# A nanobody against a spider RNA-directed DNA polymerase

The target is an RNA-directed DNA polymerase from the spider Araneus ventricosus, and the sequence used here may represent a single domain.

Target sequence: MTHVDALSRSPINIFCISFDNILPRLKSAQDSDNEVKAIKELLRISAYEDCCDPNGILYKFVEGKELVVVPDNMQTEIIRNAHERGHTGVKYTEKHLQDYYYIPKLRQKVEKIISNCVHCI

The site spans helices, strands and loops. Target strand residues Y59, F61, E66 and V68 offer aromatic and aliphatic surface together with a carboxylate. A loop supplies D50, C52, P54 and N55, while helices contribute I22, L23, R85 and Y100.

The binder is a nanobody of 119 residues, numbered sequentially rather than by an antibody convention.

Starting sequence: QLQLVESGGGLVQPGGSLRLSCEASGSTSGINSMAWYRQAPGKQRELVAWIADDGTTRYADSVKGRFTISRDNAKNTVYLQMNSLRPEDTAIYYCAAMRFGRFGPERHWGKGTPVTVSS

Here is the predicted structure of the unmutated complex.
């Protein structure tokens, strides 16, 4: 320990990159989105479609998948990050995202973001 | 590293019951939800039951009223109580944990436990 950075030798080094967890940011963005706020308030008094909001995070269940609802102002970032991790085309980027996130018109949005990506052109 | 170990599968008659267990060990912090999936021969793996860390649950329509997911936080264990079992419930049952990190969400899988429902 005295000669070596303790953080660099700890299993916790992998956890250090996980401190940039997107889920708290998604919750904050959801709480700022008027449509998502309206759905969360409806859930206080009744069932609403296939939605629930454990710990204040809105999920939607689609075709047997638990998807986090992505508010408008985070959709581009989430799509871009998925594309840039693998420099993947539209179909592969869409496939990666649709297992985890609910983003309306996902295919169209992925197409737009990839077509405008300077690093891939 | 997160490890998920399922147990409790086996052979059971139609109408019978089984209780599956999934014990999480290793790096268990940061899990936001756990689930049971199943995969029948020749079919895709499908969600059966889901539980969030605050206890909120959801079920596939095909198992509602028959299956119950629950969690024992002190034991880092998730259970699936399966009642009124049918031959179409025959599958390998997988425990899964969902974690959100820097590179987006990850689903971690157990090795699976087989369930066969036949007379």
């Amino acid at each position: 320990m005295t000669h070596v950075d303790a953080l660099s030798r700890s299993p916790i080094n992998i956890f250090c990159i996980s401190f940039d967890n997107i889920l708290p940011r998604l919750k904050s963005a959801q709480d700022s989105d008027n449509e998502v706020k309206a759905i969360k308030e409806l859930l206080r008094i009744s069932a609403y479609e296939d939605c629930c909001d454990p710990n204040g995070i809105l999920y939607k269940f689609v075709e047997g998948k638990e998807l986090v609802v992505v508010p408008d102002n985070m959709q581009t970032e989430i799509i871009r990050n998925a594309h840039e991790r693998g420099h993947t085309g539209v179909k592969y980027t869409e496939k990666h995202l649709q297992d985890y996130y609910y983003i309306p018109k996902l295919r169209q949005k992925v197409e737009k973001i990839i077509s405008n990506c300077v690093h891939c052109i | 590293q997160l490890q998920l170990v399922e147990s409790g599968g086996g052979l059971v008659q139609p109408g019978g019951s089984l209780r599956l267990s999934c014990e999480a060990s290793g790096s268990t912090s940061g899990i936001n939800s756990m689930a049971w999936y199943r995969q029948a021969p020749g079919k895709q793996r499908e969600l059966v039951a889901w539980i969030a860390d605050d206890g909120t649950t959801r079920y596939a329509d095909s198992v509602k009223g028959r299956f119950t997911i629950s969690r024992d936080n002190a034991k880092n264990t998730v259970y699936l109580q399966m009642n009124s079992l049918r031959p179409e419930d025959t599958a390998i049952y997988y425990c899964a944990a969902m974690r959100f990190g820097r590179f987006g969400p990850e689903r971690h899988w157990g090795k699976g436990t087989p369930v066969t429902v036949s007379s």

All structures and binding effects described here are computed, not measured. Each mutant is made from the incumbent, the best design so far, and is compared with it.

## W50Q

After W50Q, the binder is predicted to bind far more loosely. Binder W50, in CDR2, lies against target C52, P54, F61 and E66. Glutamine has polar groups but no broad ring to cover this patch, and the mutant cannot be placed reliably on the target. The incumbent keeps W50.

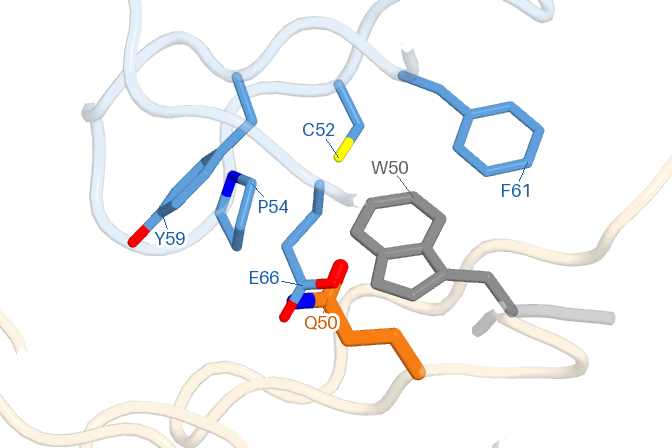
W50Q, with the old side chain in gray, the new one in orange, and target C52, P54, Y59, F61 and E66 in blue. Dashes in these pictures mark polar contacts in a single prediction; the description keeps to bonds found in a majority of the models.

## R58N

With R58N in place, binding is expected to stay about level with the incumbent. Binder R58, in CDR2, rests against target D50 and F61, forms a salt bridge with D50 and hydrogen-bonds to the backbone of C51. Asparagine retains only the F61 contact, which suggests that the charge pair adds little net benefit. The substitution is not carried forward.

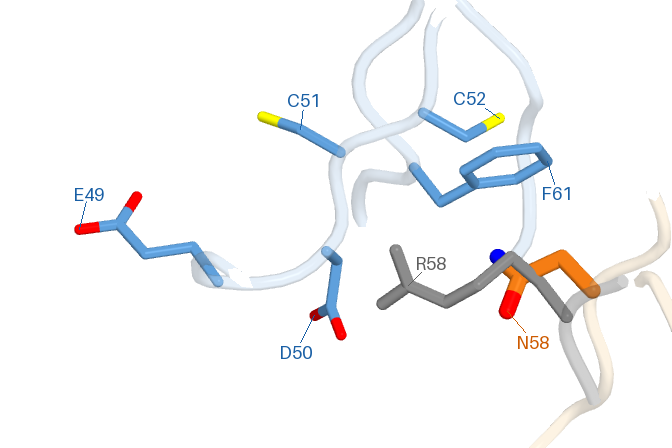
R58N beside target E49, D50, C51, C52 and F61.

## R107N

In the modelled complex, R107N is roughly affinity-neutral. This CDR3 arginine forms a salt bridge with target E66 and leans on Y100. Asparagine gives up the bridge, stays against Y100 and bonds to it through the binder's backbone. Target E66 meanwhile trades its hydrogen bond with binder Y37 for bonds with S33 and W50, which may compensate. The incumbent retains R107.

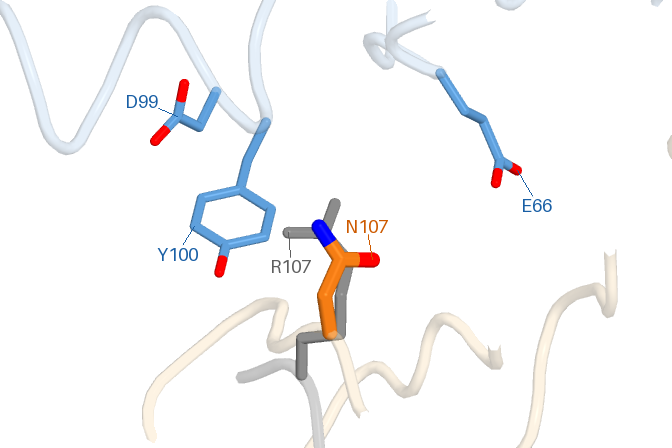
R107N with target E66, D99 and Y100.

## W50K

After W50K, predicted binding is much weaker. The tryptophan's contacts with target C52, P54, F61 and E66 give way to an uncertain binding mode. Lysine could in principle pair with E66, but its narrow, flexible chain is probably a poor replacement for a flat ring. The mutant is set aside.

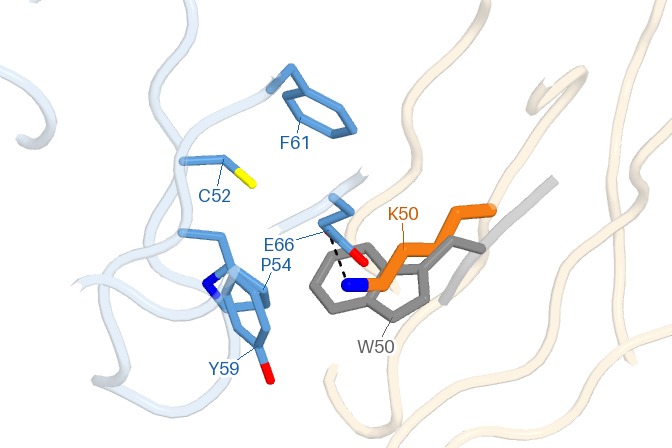
W50K among target C52, P54, Y59, F61 and E66.

## D54S

Once D54S is introduced, binding is expected to decrease. Binder D54, in CDR2, sits against target P54 and N55 and hydrogen-bonds to the N55 backbone. Serine is shorter and uncharged and may serve that bond less well, although the mutant yields no dependable complex to confirm this. D54 stays.

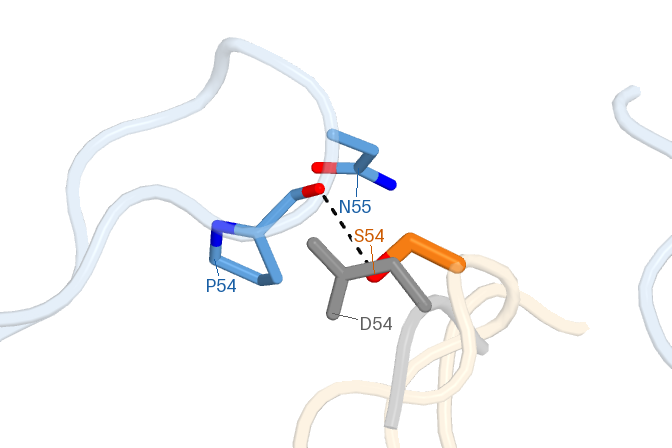
D54S next to target P54 and N55.

## W50H

W50H is computed to be a strongly affinity-reducing change. Histidine is aromatic, yet no well-defined complex emerges. Its single, more polar ring presumably cannot span target C52, P54, F61 and E66 as the indole does, so aromaticity alone seems insufficient. The incumbent stands.

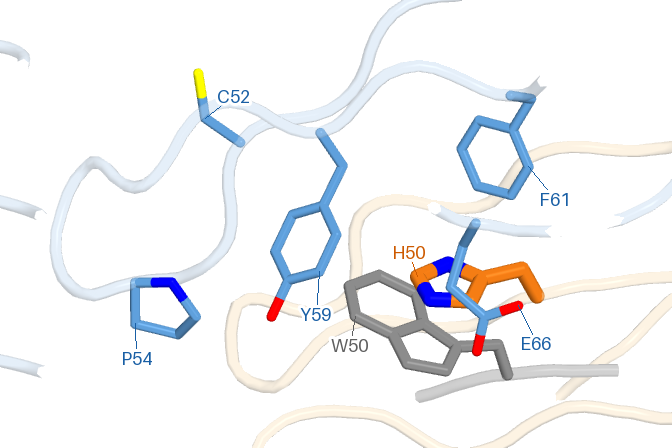
W50H facing target C52, P54, Y59, F61 and E66.

## F100P

After F100P, the binder is expected to hold the target far more loosely. Binder F100, in CDR3, meets a hydrophobic cluster of target I22, L23 and V68. Proline removes the phenyl ring and restricts the backbone, and either effect could explain why the mutant finds no convincing placement. It is discarded.

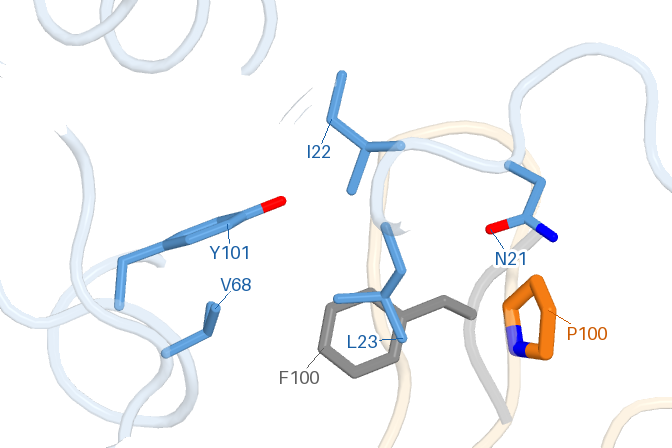
F100P near target N21, I22, L23, V68 and Y101.

## F103L

With F103L, predicted binding stays about level. Binder F103, also in CDR3, lies along target R85 and makes a main-chain hydrogen bond to it. Leucine only grazes R85 at no evident cost, suggesting that this contact contributes little. The incumbent keeps F103.

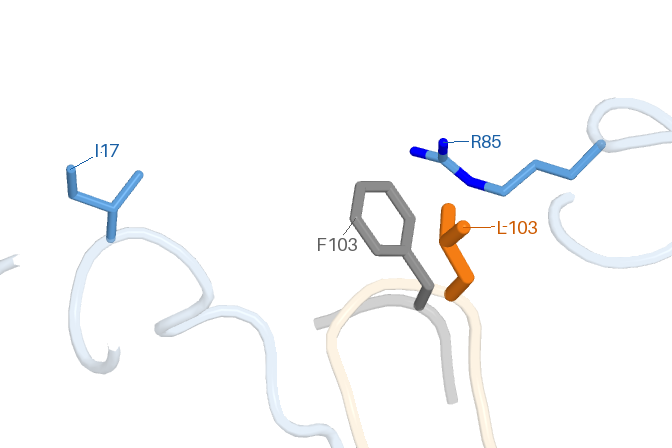
F103L with target I17 and R85.

## F103D

For the modelled complex, F103D is an approximately affinity-neutral change. Aspartate preserves both the contact with target R85 and the backbone hydrogen bond. Placing a negative charge near that arginine brings no apparent gain, so the position seems tolerant of quite different side chains. The substitution is not adopted.

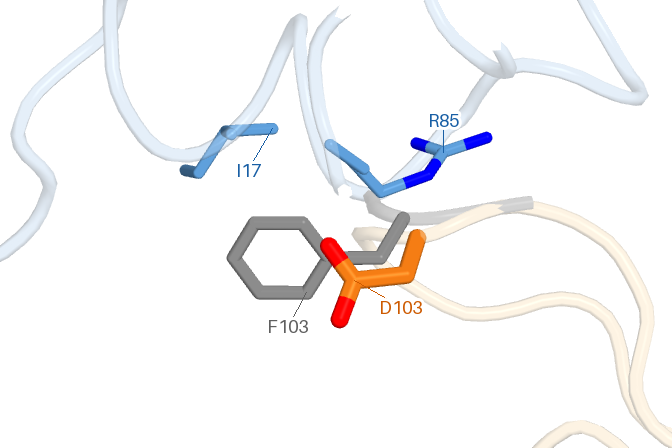
F103D beside target I17 and R85.

## N32F

After N32F, the binder is predicted to bind more loosely. Binder N32, in CDR1, touches target L23 and hydrogen-bonds to Y59. Phenylalanine instead rests on Y59, and the binder shifts. New hydrogen bonds form to target E66 and G64, but binder F100 loses target V68, and binder R107 no longer lies against target Y100. The bulkier ring may be accommodated at the expense of CDR3 packing. N32 remains.

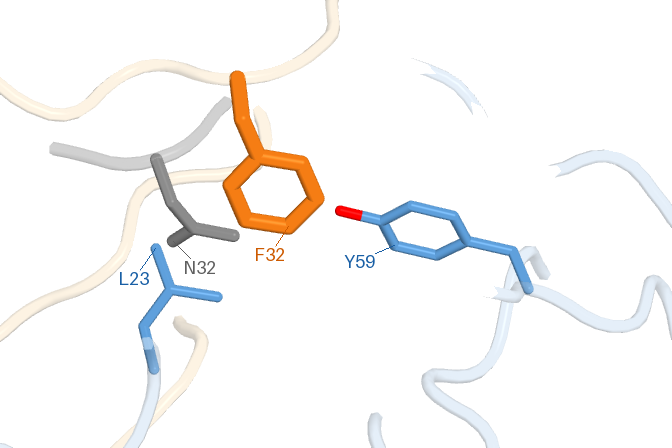
N32F with target L23 and Y59.

## R58G

Once R58G is made, binding is expected to fall sharply. Glycine removes the side chain that meets target D50, C51 and F61, and the complex becomes ill defined. Since asparagine is tolerated, lost charge is an unlikely explanation. Loss of the F61 contact or a more flexible backbone fits better. The incumbent is unchanged.

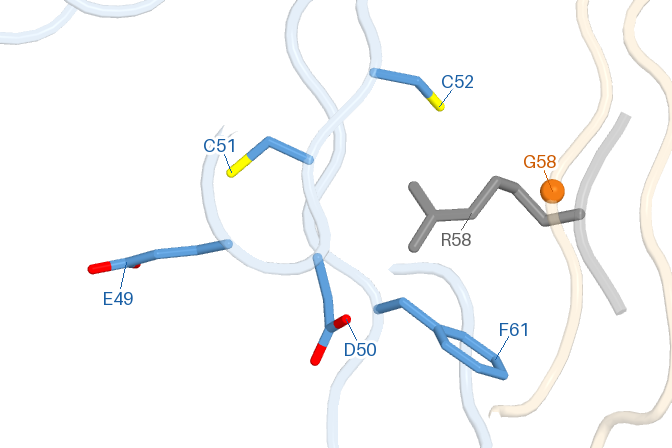
R58G near target E49, D50, C51, C52 and F61.

## W50S

W50S greatly reduces the computed affinity. Serine leaves almost none of the surface that tryptophan presents to target C52, P54, F61 and E66, and no trustworthy arrangement is found. Together with glutamine, lysine and histidine, it points to a need for a large, mostly nonpolar ring. W50 is retained.

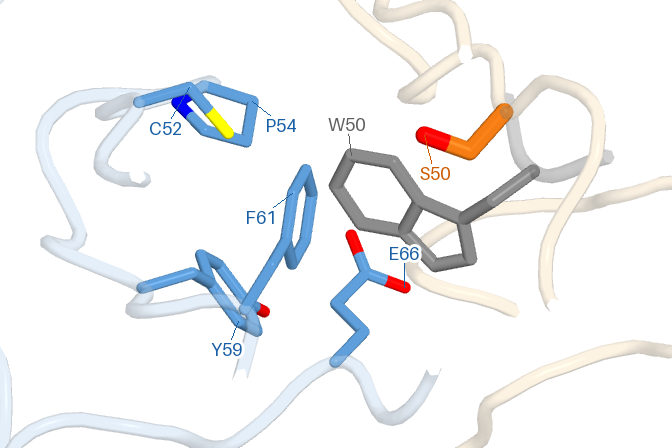
W50S among target C52, P54, Y59, F61 and E66.

## R107I

After R107I, predicted binding is far looser. Arginine engages target E66 and Y100, whereas the isoleucine mutant has no reliable bound structure. The tolerance of asparagine argues that the salt bridge is dispensable, so the trouble may be a nonpolar, β-branched side chain in polar surroundings. The mutant is dropped.

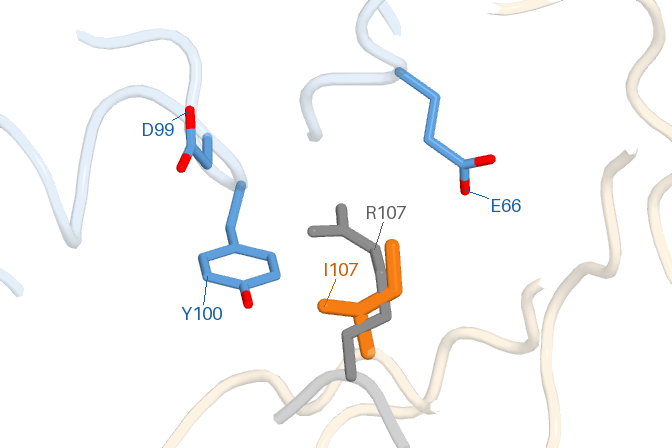
R107I beside target E66, D99 and Y100.

## D54A

With D54A, binding is expected to decrease relative to the incumbent. Alanine has no side-chain acceptor for the backbone of target N55 and offers less surface to P54. The mutant's placement is uncertain, but the similar result with serine suggests that aspartate's reach or charge matters. The incumbent keeps D54.

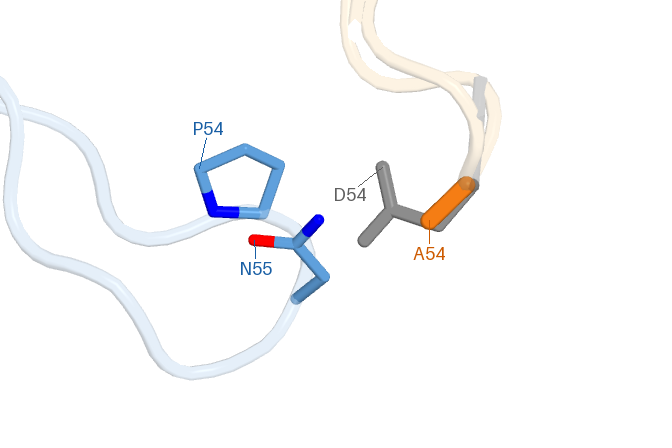
D54A with target P54 and N55.

## R58Y

In the modelled complex, R58Y is an affinity-enhancing change. Tyrosine keeps arginine's packing against target D50 and F61 and replaces the D50 salt bridge with a hydrogen bond, while the bond to C51 disappears. A ring tipped with a hydroxyl plausibly suits this pair of aromatic and acidic neighbours.

Elsewhere, binder L47 gains a backbone-to-backbone hydrogen bond with target G64, and binder S33 and W50 replace Y37 as hydrogen-bond partners of target E66. That exchange also accompanies R107N, so it is unlikely to explain the gain alone. The R58Y mutant becomes the incumbent.

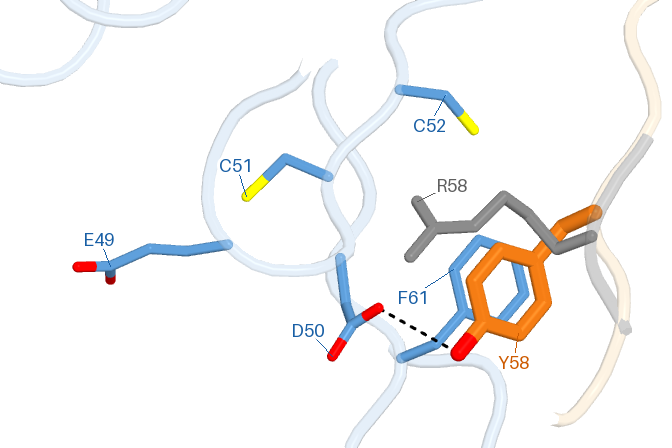
R58Y alongside target E49, D50, C51, C52 and F61.

## T57I

After T57I, the binder is predicted to bind more tightly. Binder T57, in CDR2, has no persistent contact with the target, and isoleucine merely brushes target C52. The contacts do not explain the improvement. T57I joins R58Y in the incumbent.

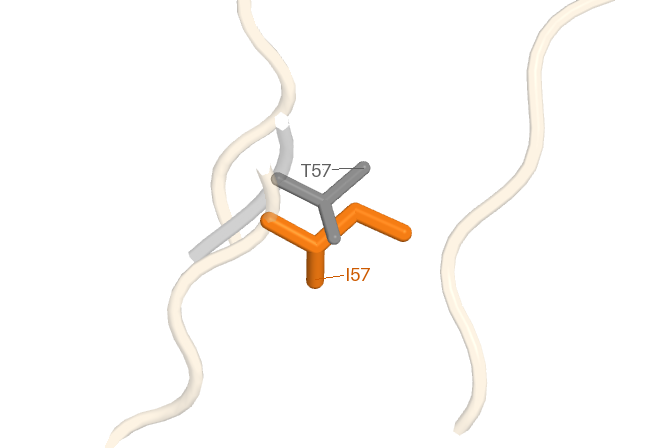
T57I, with no target residue near enough to be drawn.

## F100M

Once F100M is introduced, binding is expected to drop steeply. In the incumbent, binder F100 contacts target L23 and V68, but methionine reaches only L23. Target E66 also reverts to binder Y37, losing its bonds with S33 and W50. Hydrophobicity alone appears inadequate here, and the ring's breadth and rigidity probably matter. F100 stays.

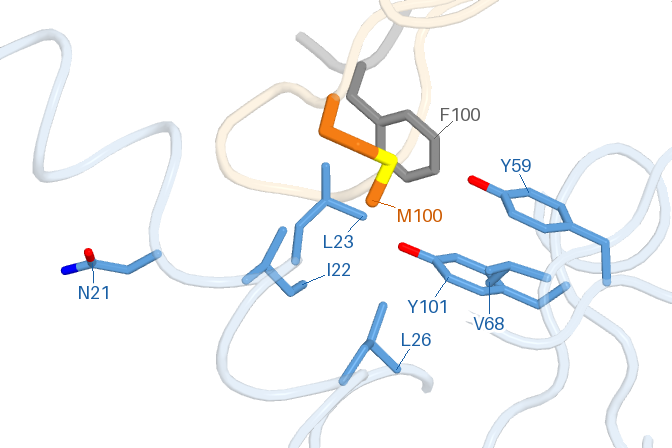
F100M among target N21, I22, L23, L26, Y59, V68 and Y101.

## S33T

S33T is computed to enhance affinity greatly. Binder S33, in CDR1, hydrogen-bonds to target E66. Threonine keeps that bond and adds packing against target Y59. Binder W50 and M98 now also meet Y59, and binder F100 reaches target L26, although M98 leaves target Y100. The added methyl group seems to improve the fit of several neighbours without sacrificing the hydroxyl. S33T is carried forward with T57I and R58Y.

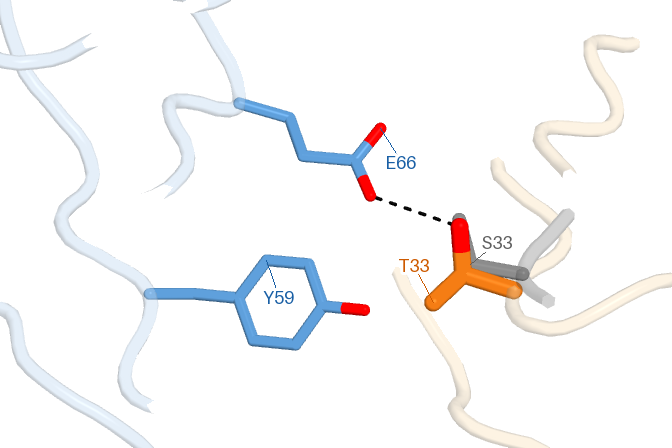
S33T with target Y59 and E66.

## G104P

After G104P, the binder is expected to bind much more loosely. Binder G104, in CDR3, only skims target I22 and Y101. Proline presses against target R85 and H96, and the binder moves. Binder M98 loses target Y59, while binder F100 exchanges target N21 and L26 for Y59. Glycine may permit a loop shape that proline cannot adopt. The incumbent keeps G104.

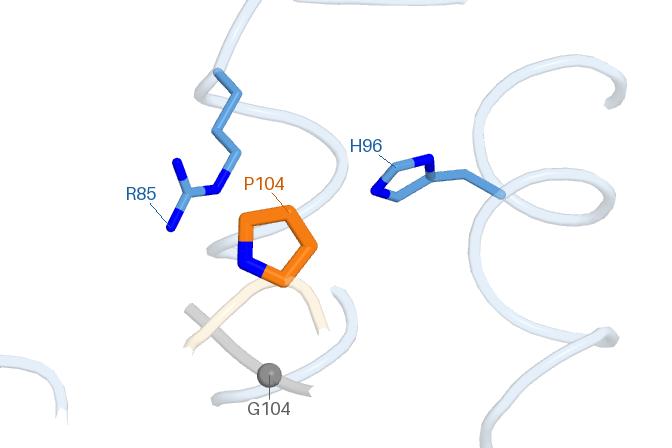
G104P near target R85 and H96, with the old binder superimposed on the new pose.

## The design with S33T, T57I and R58Y

The best design overall carries S33T, T57I and R58Y. It is predicted to bind far better than the starting nanobody, and its interface is modelled with confidence.

Final sequence: QLQLVESGGGLVQPGGSLRLSCEASGSTSGINTMAWYRQAPGKQRELVAWIADDGTIYYADSVKGRFTISRDNAKNTVYLQMNSLRPEDTAIYYCAAMRFGRFGPERHWGKGTPVTVSS

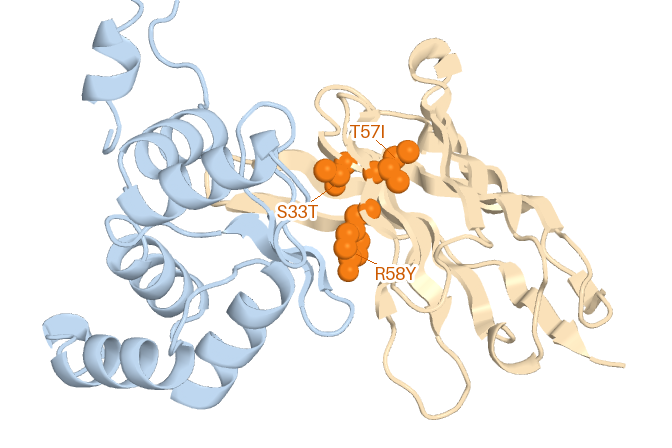
The whole final complex, with the target in pale blue, the binder in pale orange and the side chains of S33T, T57I and R58Y as orange spheres.

## What the target wants from a binder

The predictions favor aromatic anchors at binder positions 50 and 100. W50 covers target C52, P54, Y59, F61 and E66, and F100 fits the cluster around target I22, L23, L26 and V68. Every replacement tried at either position is heavily penalized.

Where the target sets a carboxylate near a ring, the predictions favor side chains that combine a hydroxyl with nonpolar surface: binder T33 for target E66 and Y59, and binder Y58 for target D50 and F61. They also favor keeping binder D54 against the target N55 backbone and a polar residue at binder position 107. Isoleucine is preferred to threonine at position 57 for reasons the contacts leave open, while position 103 accepts phenylalanine, leucine or aspartate.

On the binder, the predictions argue against shrinking the anchors, shortening D54, or placing phenylalanine at 32, glycine at 58, isoleucine at 107 or proline at 100 or 104. Overall, they reward close packing supported by hydrogen bonds more consistently than they reward salt bridges.